The target is a nuclear transport factor 2 family protein from Streptomycetaceae.

Target sequence: MKTWTEQPAEADVEDTVRRYFEHLRARRIPEAEQLVDHTYTSVRHVLESLWSGSVEADGIVDGEESPFTAGEWERDFSWLDELALADFSWGHTGSHVYVTITYHERVIEVALSFWIKPTDAGWHLSGPATLW

Starting nanobody, numbered sequentially along the chain: QVQLQESGGGLVQAGGSLRLSCKASGITVSRYEMTWYRQAPGKERELVALIAGDGYIETVDSVKGRFTISRDNVQNTVYLEMNNLKPEDTAVYYCNAFRPIRGDDYWGQGTQVTVSS

Computed backbone of the complex, before any changes:
């Protein structure tokens, strides 16, 4: 588990979230799980939520075949390459961060929330929660 | 108009229990990240517990096992059950409703919790 000895700077957290997505895109699930503690969720839940948001954003793309209409996102993680981390918004205490995500410049109807959790062993990322 | 109304605070002896309520109007609580914060005199406001729309829950370690956040979607209300209260839990407790995609950020006025030794 990635841990900081003191409360991390926002830039370090944002970089870690970007690396988390890089691991997901490459199907490196154990590596992603080393960056974020999923005790109260799962990588599967995160991916299903992102898939649903992407399908909703893409569902009116006339004349083009959408990779999301196949209904089986688990076969190929390349759909994650079509997503961008658009914006990081920090909570009032600096203890959590919200990530807004786009598909081709459209904000999808789900955001991710990560908590920067203090523990006896140091600080680590927990989550993410999904916000619709 | 959006309104969050906290209730259930008060004076309690150490070891006692309280249940805080945050009743919402003008929003549906299950579409928001609902958070309890607290602020003691002379201290910074701190996150205590949160419940996200998907049911994800986080609780700070200092209250884990003593405080429980929950949500009643029928009553449109979020709760904080506080057990085994300690003097260091003394603070004003605030309810927050946040939805980053829309930029919505709503606060209640707070409810005082005082724990005497």
């Amino acid at each position: 588990m990635k841990t900081w000895t003191e409360q991390p700077a926002e830039a370090d957290v944002e970089d870690t979230v970007r690396r988390y997505f890089e691991h997901l895109r490459a199907r490196r699930i154990p590596e992603a799980e080393q960056l974020v503690d999923h005790t109260y969720t799962s990588v599967r839940h995160v991916l299903e939520s992102l898939w649903s948001g992407s399908v909703e954003a893409d569902g009116i793309v006339d004349g083009e075949e959408s990779p999301f209409t196949a209904g089986e996102w688990e076969r190929d993680f390349s759909w994650l390459d079509e997503l961008a981390l658009a914006d990081f918004s920090w909570g009032h205490t600096g203890s959590h961060v919200y990530v807004t995500i786009t598909y081709h410049e459209r904000v999808i109807e789900v955001a991710l929330s990560f908590w920067i959790k203090p523990t006896d062993a140091g600080w680590h990322l927990s989550g993410p929660a999904t916000l619709w | 108009q959006v309104q969050l109304q906290e209730s259930g605070g008060g004076l309690v002896q150490a070891g006692g229990s309280l249940r805080l309520s945050c009743k919402a109007s003008g929003i549906t609580v299950s579409r928001y990240e609902m958070t309890w914060y607290r602020q003691a005199p002379g201290k910074e406001r701190e996150l205590v517990a949160l419940i996200a729309g998907d049911g994800y829950i986080e609780t700070v370690d200092s209250v884990k096992g003593r405080f429980t956040i929950s949500r009643d979607n029928v009553q449109n209300t979020v709760y904080l059950e506080m057990n085994n209260l300690k003097p260091e839990d003394t603070a004003v407790y605030y309810c927050n409703a946040f939805r980053p995609i829309r930029g919505d950020d709503y606060w209640g006025q707070g409810t005082q919790v005082t724990v005497s030794s």

All structures and binding effects described here are computed predictions, not experimental measurements.

The first design makes E33L+Y56W+I57L in the starting nanobody. Glu33 in CDR1 hydrogen-bonds to target Tyr98 and Ser113; in CDR2, Tyr56 lies against target Tyr40 and Ala129 and bonds to Ser126 and the Gly127 backbone, while Ile57 grazes Tyr40. The design is predicted to bind worse and is set aside. No reliable binding mode emerges, although losing the Glu33 carboxylate and Tyr56 hydroxyl plausibly contributes.

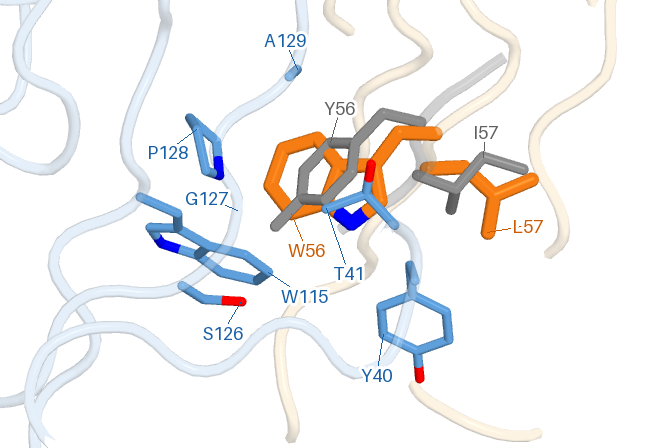
Y56W and I57L near target Tyr40, Ser126 and Ala129, with old side chains gray, new ones orange and target residues blue. Dashes in these pictures mark polar contacts in a single prediction; some don't hold up in repeat predictions, and the text doesn't count them.

L50F+D54E+I57L alters CDR2, where Leu50 has no stable contact, Asp54 hydrogen-bonds to target His45 and Thr130, and Ile57 brushes Tyr40. Predicted binding is greatly improved, and this becomes the working design. Phe50 rests against target His96 and Trp115, whereas Glu54 and Leu57 make only marginal contact. The new aromatic packing is the likeliest cause, though the changes are not separated.

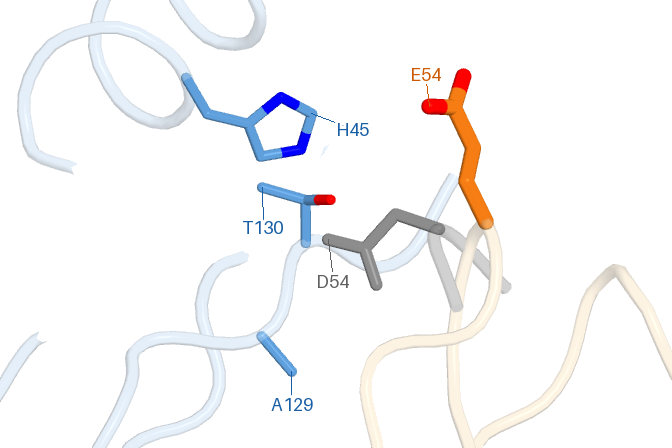
D54E with target His45, Ala129 and Thr130.

E33Y+T59F+I101Y replaces the hydrogen-bonding Glu33, CDR2 Thr59 at the edge of target Trp115, and CDR3 Ile101, which lies along target Glu109, Val110 and Ala111. The combination is expected to reduce affinity and is dropped. Tyr33 trades the bonds to target Tyr98 and Ser113 for backbone bonds, Phe59 stays peripheral, and Tyr101 shifts to target Thr100 and Val107. The larger rings may fit the original sites poorly.

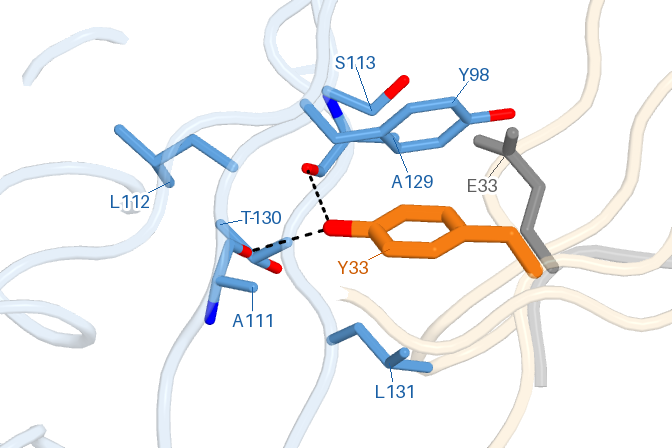
E33Y with target Tyr98, Ala111, Ser113 and Ala129.

F50L+I101L puts leucine in place of Phe50, against target His96 and Trp115, and Ile101, against target Glu109 to Ala111. This design is predicted to bind more weakly and is not kept. Leu101 preserves the isoleucine's contacts, but Leu50 reaches only His96, suggesting that the lost Trp115 packing is responsible.

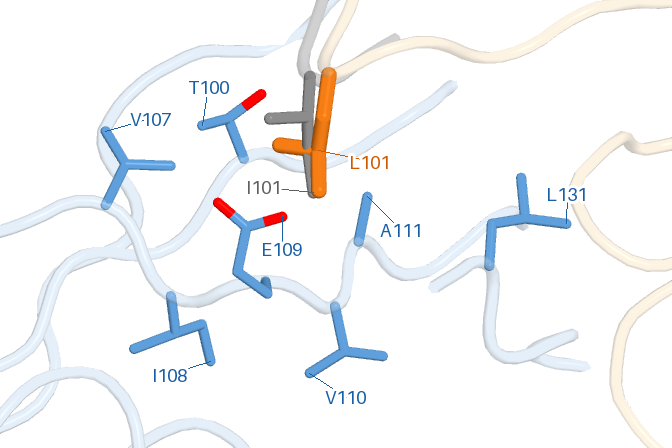
I101L with target Glu109, Val110 and Ala111.

F50I+Y56A+I101P changes those two positions along with Tyr56, which covers target Tyr40, Thr41, Gly127 and Ala129. The result is expected to be a weaker binder, so the working design stands. Ile50 and Ala56 touch only target Trp115, and Pro101 only Ala111. Each smaller side chain covers less surface, and any of them could account for the loss.

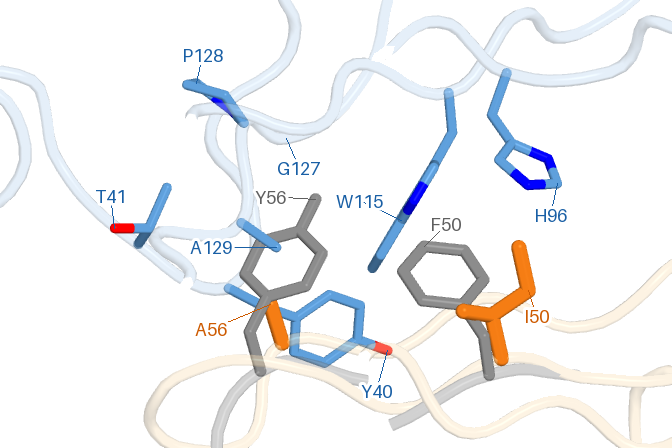
Y56A and F50I with target Tyr40, His96, Trp115 and Ala129.

F98L changes a CDR3 residue that sits against the target's own Tyr98. It is expected to enhance affinity and joins the working design. Leu98 keeps that contact, while binder Glu33 gains packing on target His96, Tyr56 bonds to the Ser126 backbone, and Glu58 bonds to Tyr40. A smaller hydrophobic side chain may let the rest of the interface settle more closely.

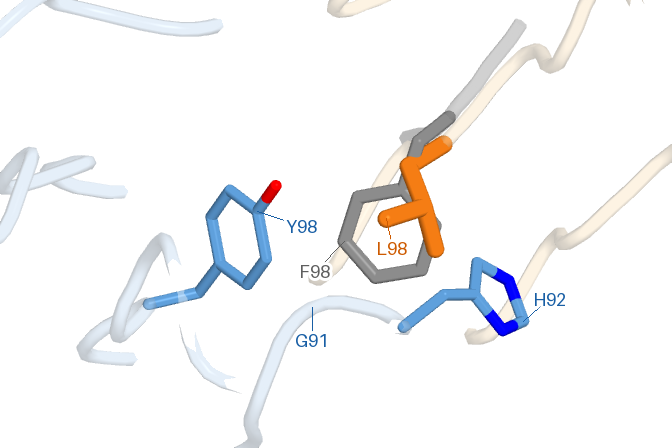
F98L with target Gly91, His92 and Tyr98.

G53A adds a methyl group in CDR2, where Gly53 lightly touches target Thr130 and Leu131. Predicted binding is sharply reduced, and glycine is retained. Ala53 remains marginal and binder Glu54 gains bonds to target Thr130, but the contacts that arrived with Leu98 disappear. The loop may need a backbone shape that glycine adopts more readily.

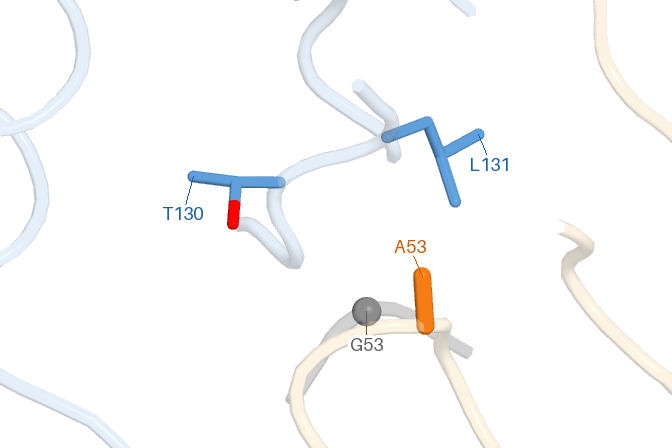
G53A with target Thr130 and Leu131.

I101E introduces a charge where Ile101 contacts target Glu109 and Ala111. Predicted binding is essentially unchanged, and isoleucine stays. Glu101 touches only Ala111; elsewhere, binder Arg99 gains a bond to the target Leu131 backbone while Glu33 and Pro100 lose packing on that residue. These shifts may cancel, and isoleucine's hydrophobic contact appears dispensable.

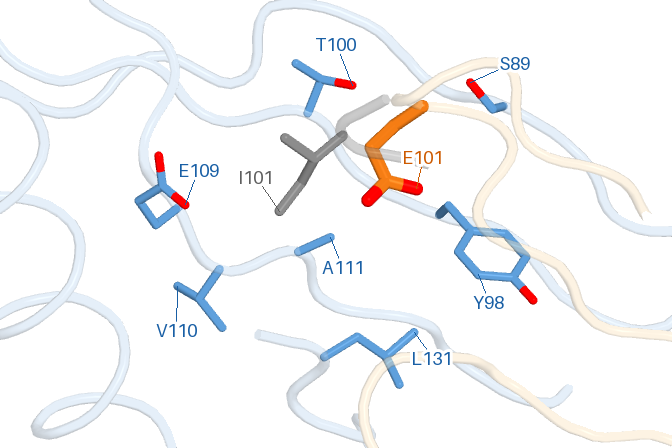
I101E with target Glu109, Val110 and Ala111.

E33L+F50Q replaces both Glu33, bonded to target Tyr98 and Ser113, and Phe50, which spans His96 and Trp115. The pair is predicted to bind much worse and is discarded. Leu33 retains only target Leu131, and Gln50 scarcely reaches Trp115. Putting a nonpolar group at a hydrogen-bonding site and a polar one at an aromatic site probably mismatches both.

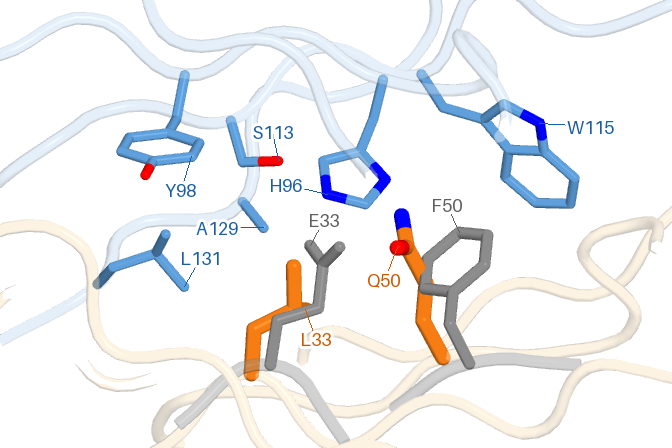
E33L and F50Q with target His96, Tyr98, Ser113 and Trp115.

F50L+D105P removes the ring against target His96 and Trp115, together with the hydrogen bond from CDR3 Asp105 to target His92. A far weaker binder is expected, and neither change is kept. The complex cannot be modelled with confidence. Proline cannot replace the carboxylate and may also distort the base of the loop.

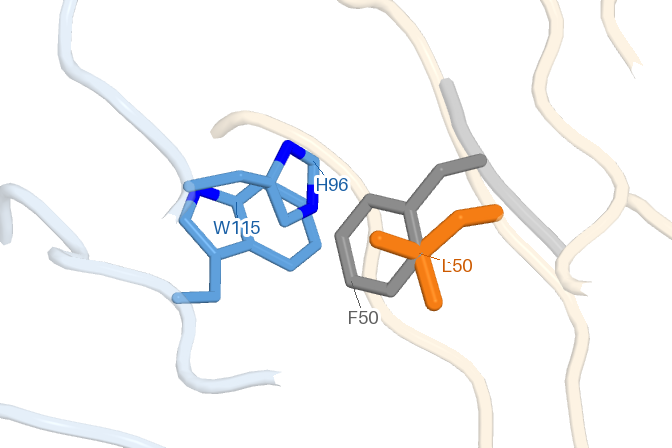
F50L with target His96 and Trp115.

F50L+I101V shrinks Phe50, on target His96 and Trp115, and Ile101, on Glu109 and Ala111. The design is predicted to bind much more weakly and is abandoned. Val101 keeps both contacts, whereas Leu50 again misses Trp115 and binder Tyr56 loses its bonds to target Ser126. Since position 101 tolerates even glutamate, position 50 is the likelier source.

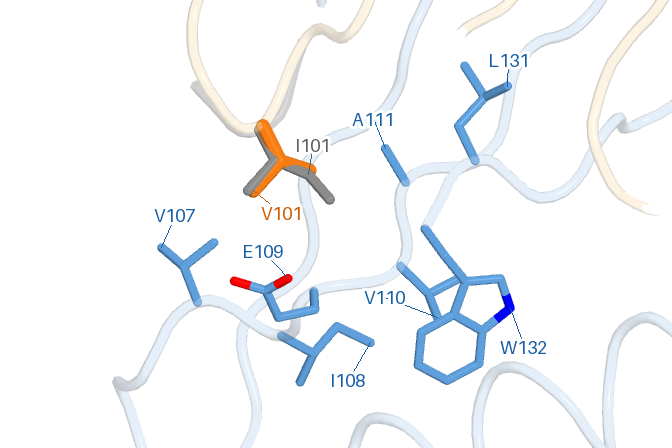
I101V with target Glu109, Val110 and Ala111.

In E54V+N96L, hydrophobic residues replace Glu54, now hydrogen-bonded to target His45, and CDR3 Asn96, which skims target His92. This is expected to reduce affinity greatly, and the working design is retained. With no dependable structure, the cause is uncertain, though valine could not maintain the His45 bond.

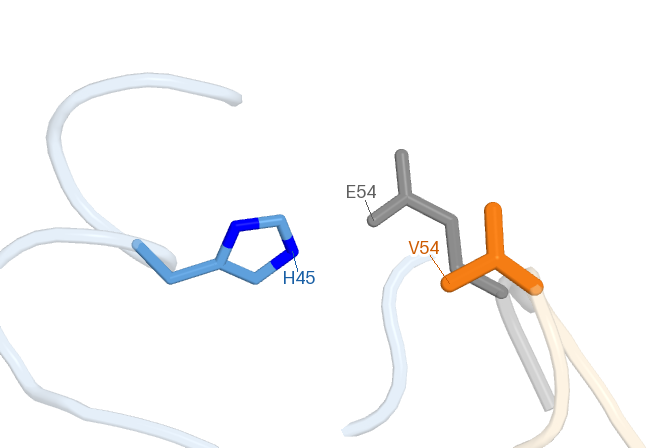
E54V, laid onto the working design's pose, beside target His45.

D105Y changes only the aspartate bonded to target His92. It is predicted to bind far worse and is not adopted. Tyr105 finds no lasting partner, and framework Tyr37 of the binder also loses its contact with His92. A short carboxylate probably helps hold this target loop against the nanobody.

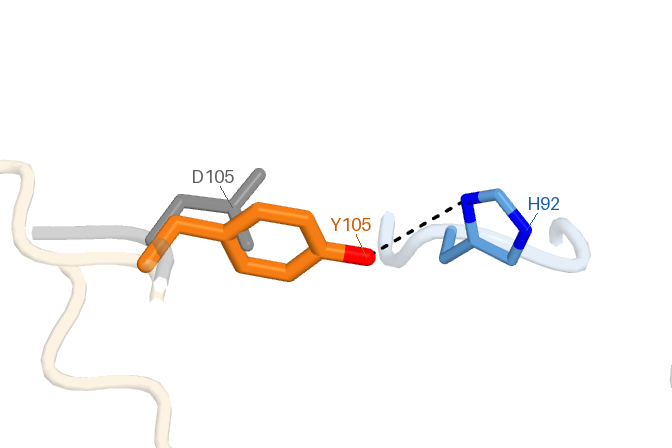
D105Y with target His92.

Y32F+N96S alters two peripheral binder residues, CDR1 Tyr32 near target Leu131 and Asn96 near target His92. Predicted binding is strongly reduced, so both changes are dropped. Phe32 stays peripheral, Ser96 has no steady contact, and binder Tyr37 leaves His92. The direct contacts do little to explain so large an effect; Asn96 may help shape CDR3.

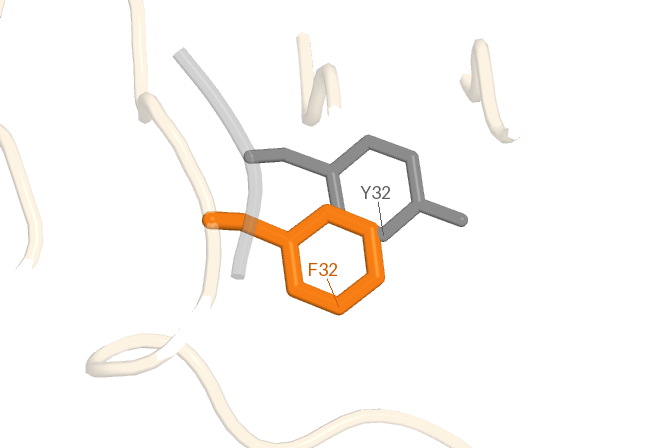
Y32F, with no target residue close enough to be drawn.

Y56V replaces the tyrosine that lies on target Tyr40, Gly127 and Ala129 and hydrogen-bonds to Ser126. The design is expected to be a much weaker binder, and tyrosine remains. Val56 still touches Tyr40 and Ala129 but loses Gly127 and the Ser126 bonds. Hydrophobic contact alone seems insufficient, consistent with the earlier designs carrying tryptophan or alanine here.

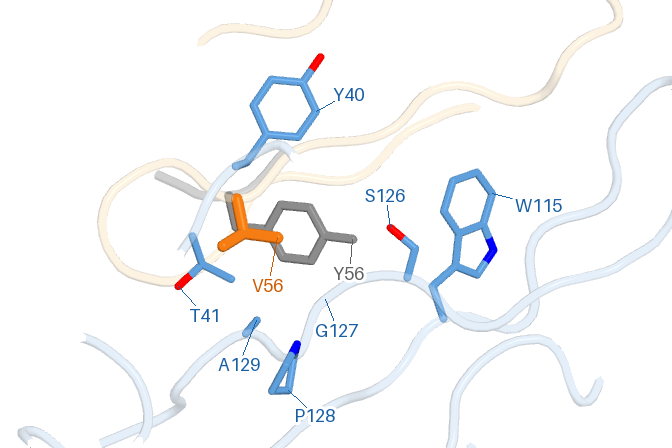
Y56V with target Tyr40, Ser126, Gly127 and Ala129.

F50Y+I101M+D105N makes conservative changes to Phe50 on target His96 and Trp115, Ile101 on Glu109 and Ala111, and Asp105 on His92. Together they are expected to reduce affinity sharply, and none is carried forward. No trustworthy arrangement is found. The added hydroxyl at 50 or the lost charge at 105 could contribute, but neither is isolated.

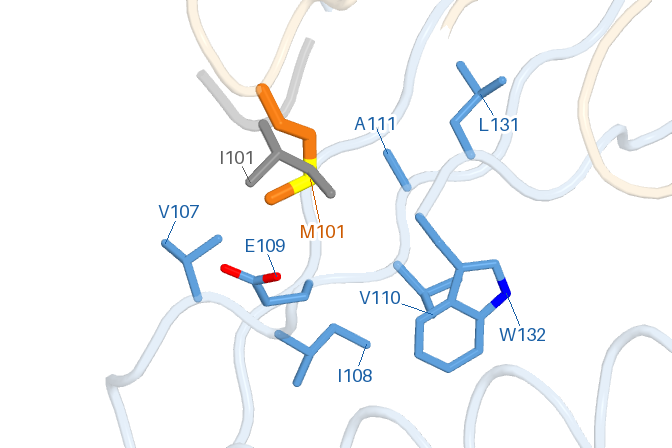
I101M with target Glu109, Val110 and Ala111.

Y32A+I101H trims Tyr32, which only brushes target Leu131, and replaces Ile101 beside target Glu109 and Ala111. The pair is predicted to bind more tightly and becomes the working design. Ala32 remains marginal, but His101 contacts target Thr100, Val110, Ala111, Leu131 and Trp132 and hydrogen-bonds to the Glu109 and Leu131 backbones. Binder Arg31 and Arg99 add contacts with target Trp132, and Arg102 with Glu109. Histidine's compact polar ring may suit this site, and Ala32 may make room, but their contributions cannot be separated.

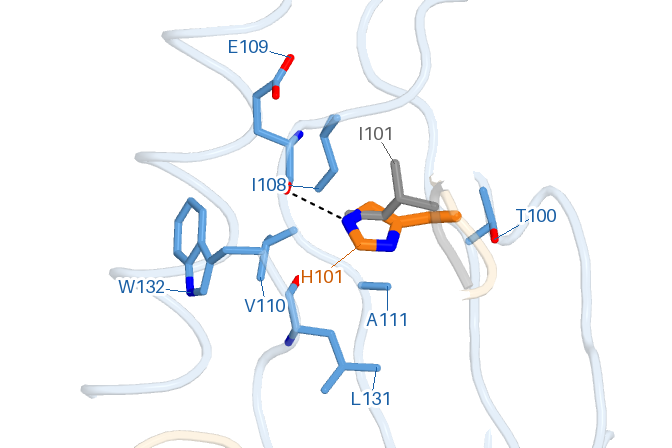
I101H with target Thr100, Glu109, Leu131 and Trp132.

The best design overall carries Y32A+L50F+D54E+I57L+F98L+I101H. It has a confidently modelled interface and is predicted to bind far better than the starting nanobody.

Final sequence: QVQLQESGGGLVQAGGSLRLSCKASGITVSRAEMTWYRQAPGKERELVAFIAGEGYLETVDSVKGRFTISRDNVQNTVYLEMNNLKPEDTAVYYCNALRPHRGDDYWGQGTQVTVSS

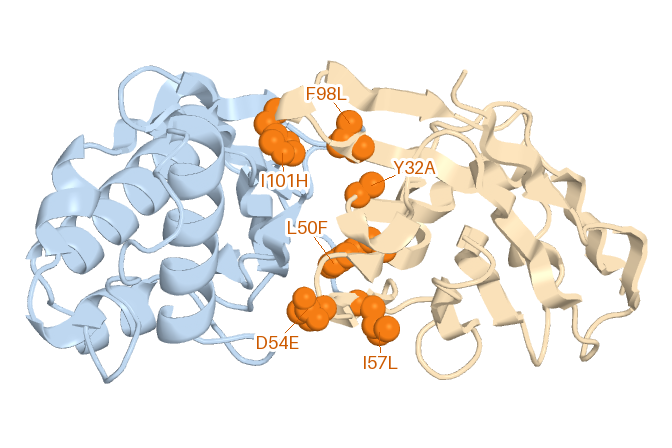
The whole final complex, with the target pale blue, the binder pale orange and side chains that differ from the start as orange spheres.

Against this target, the predictions favor a binder that combines aromatic packing with well-placed hydrogen bonds across the target's strands. Single changes support tyrosine at binder position 56 for target Ser126, aspartate at 105 for target His92, leucine over phenylalanine at 98, and glycine at 53. Combined changes point to phenylalanine at 50 between target His96 and Trp115, glutamate at 33 for target Tyr98 and Ser113, and histidine at 101, paired with alanine at 32, to engage target Glu109 and the C-terminal Leu131 and Trp132.

The predictions disfavor smaller or more polar residues at binder position 50, loss of the carboxylates at 33 and 105, loss of the tyrosine at 56, and even a methyl group at 53. Less certainly, they argue against replacing Asn96 or making position 54 hydrophobic.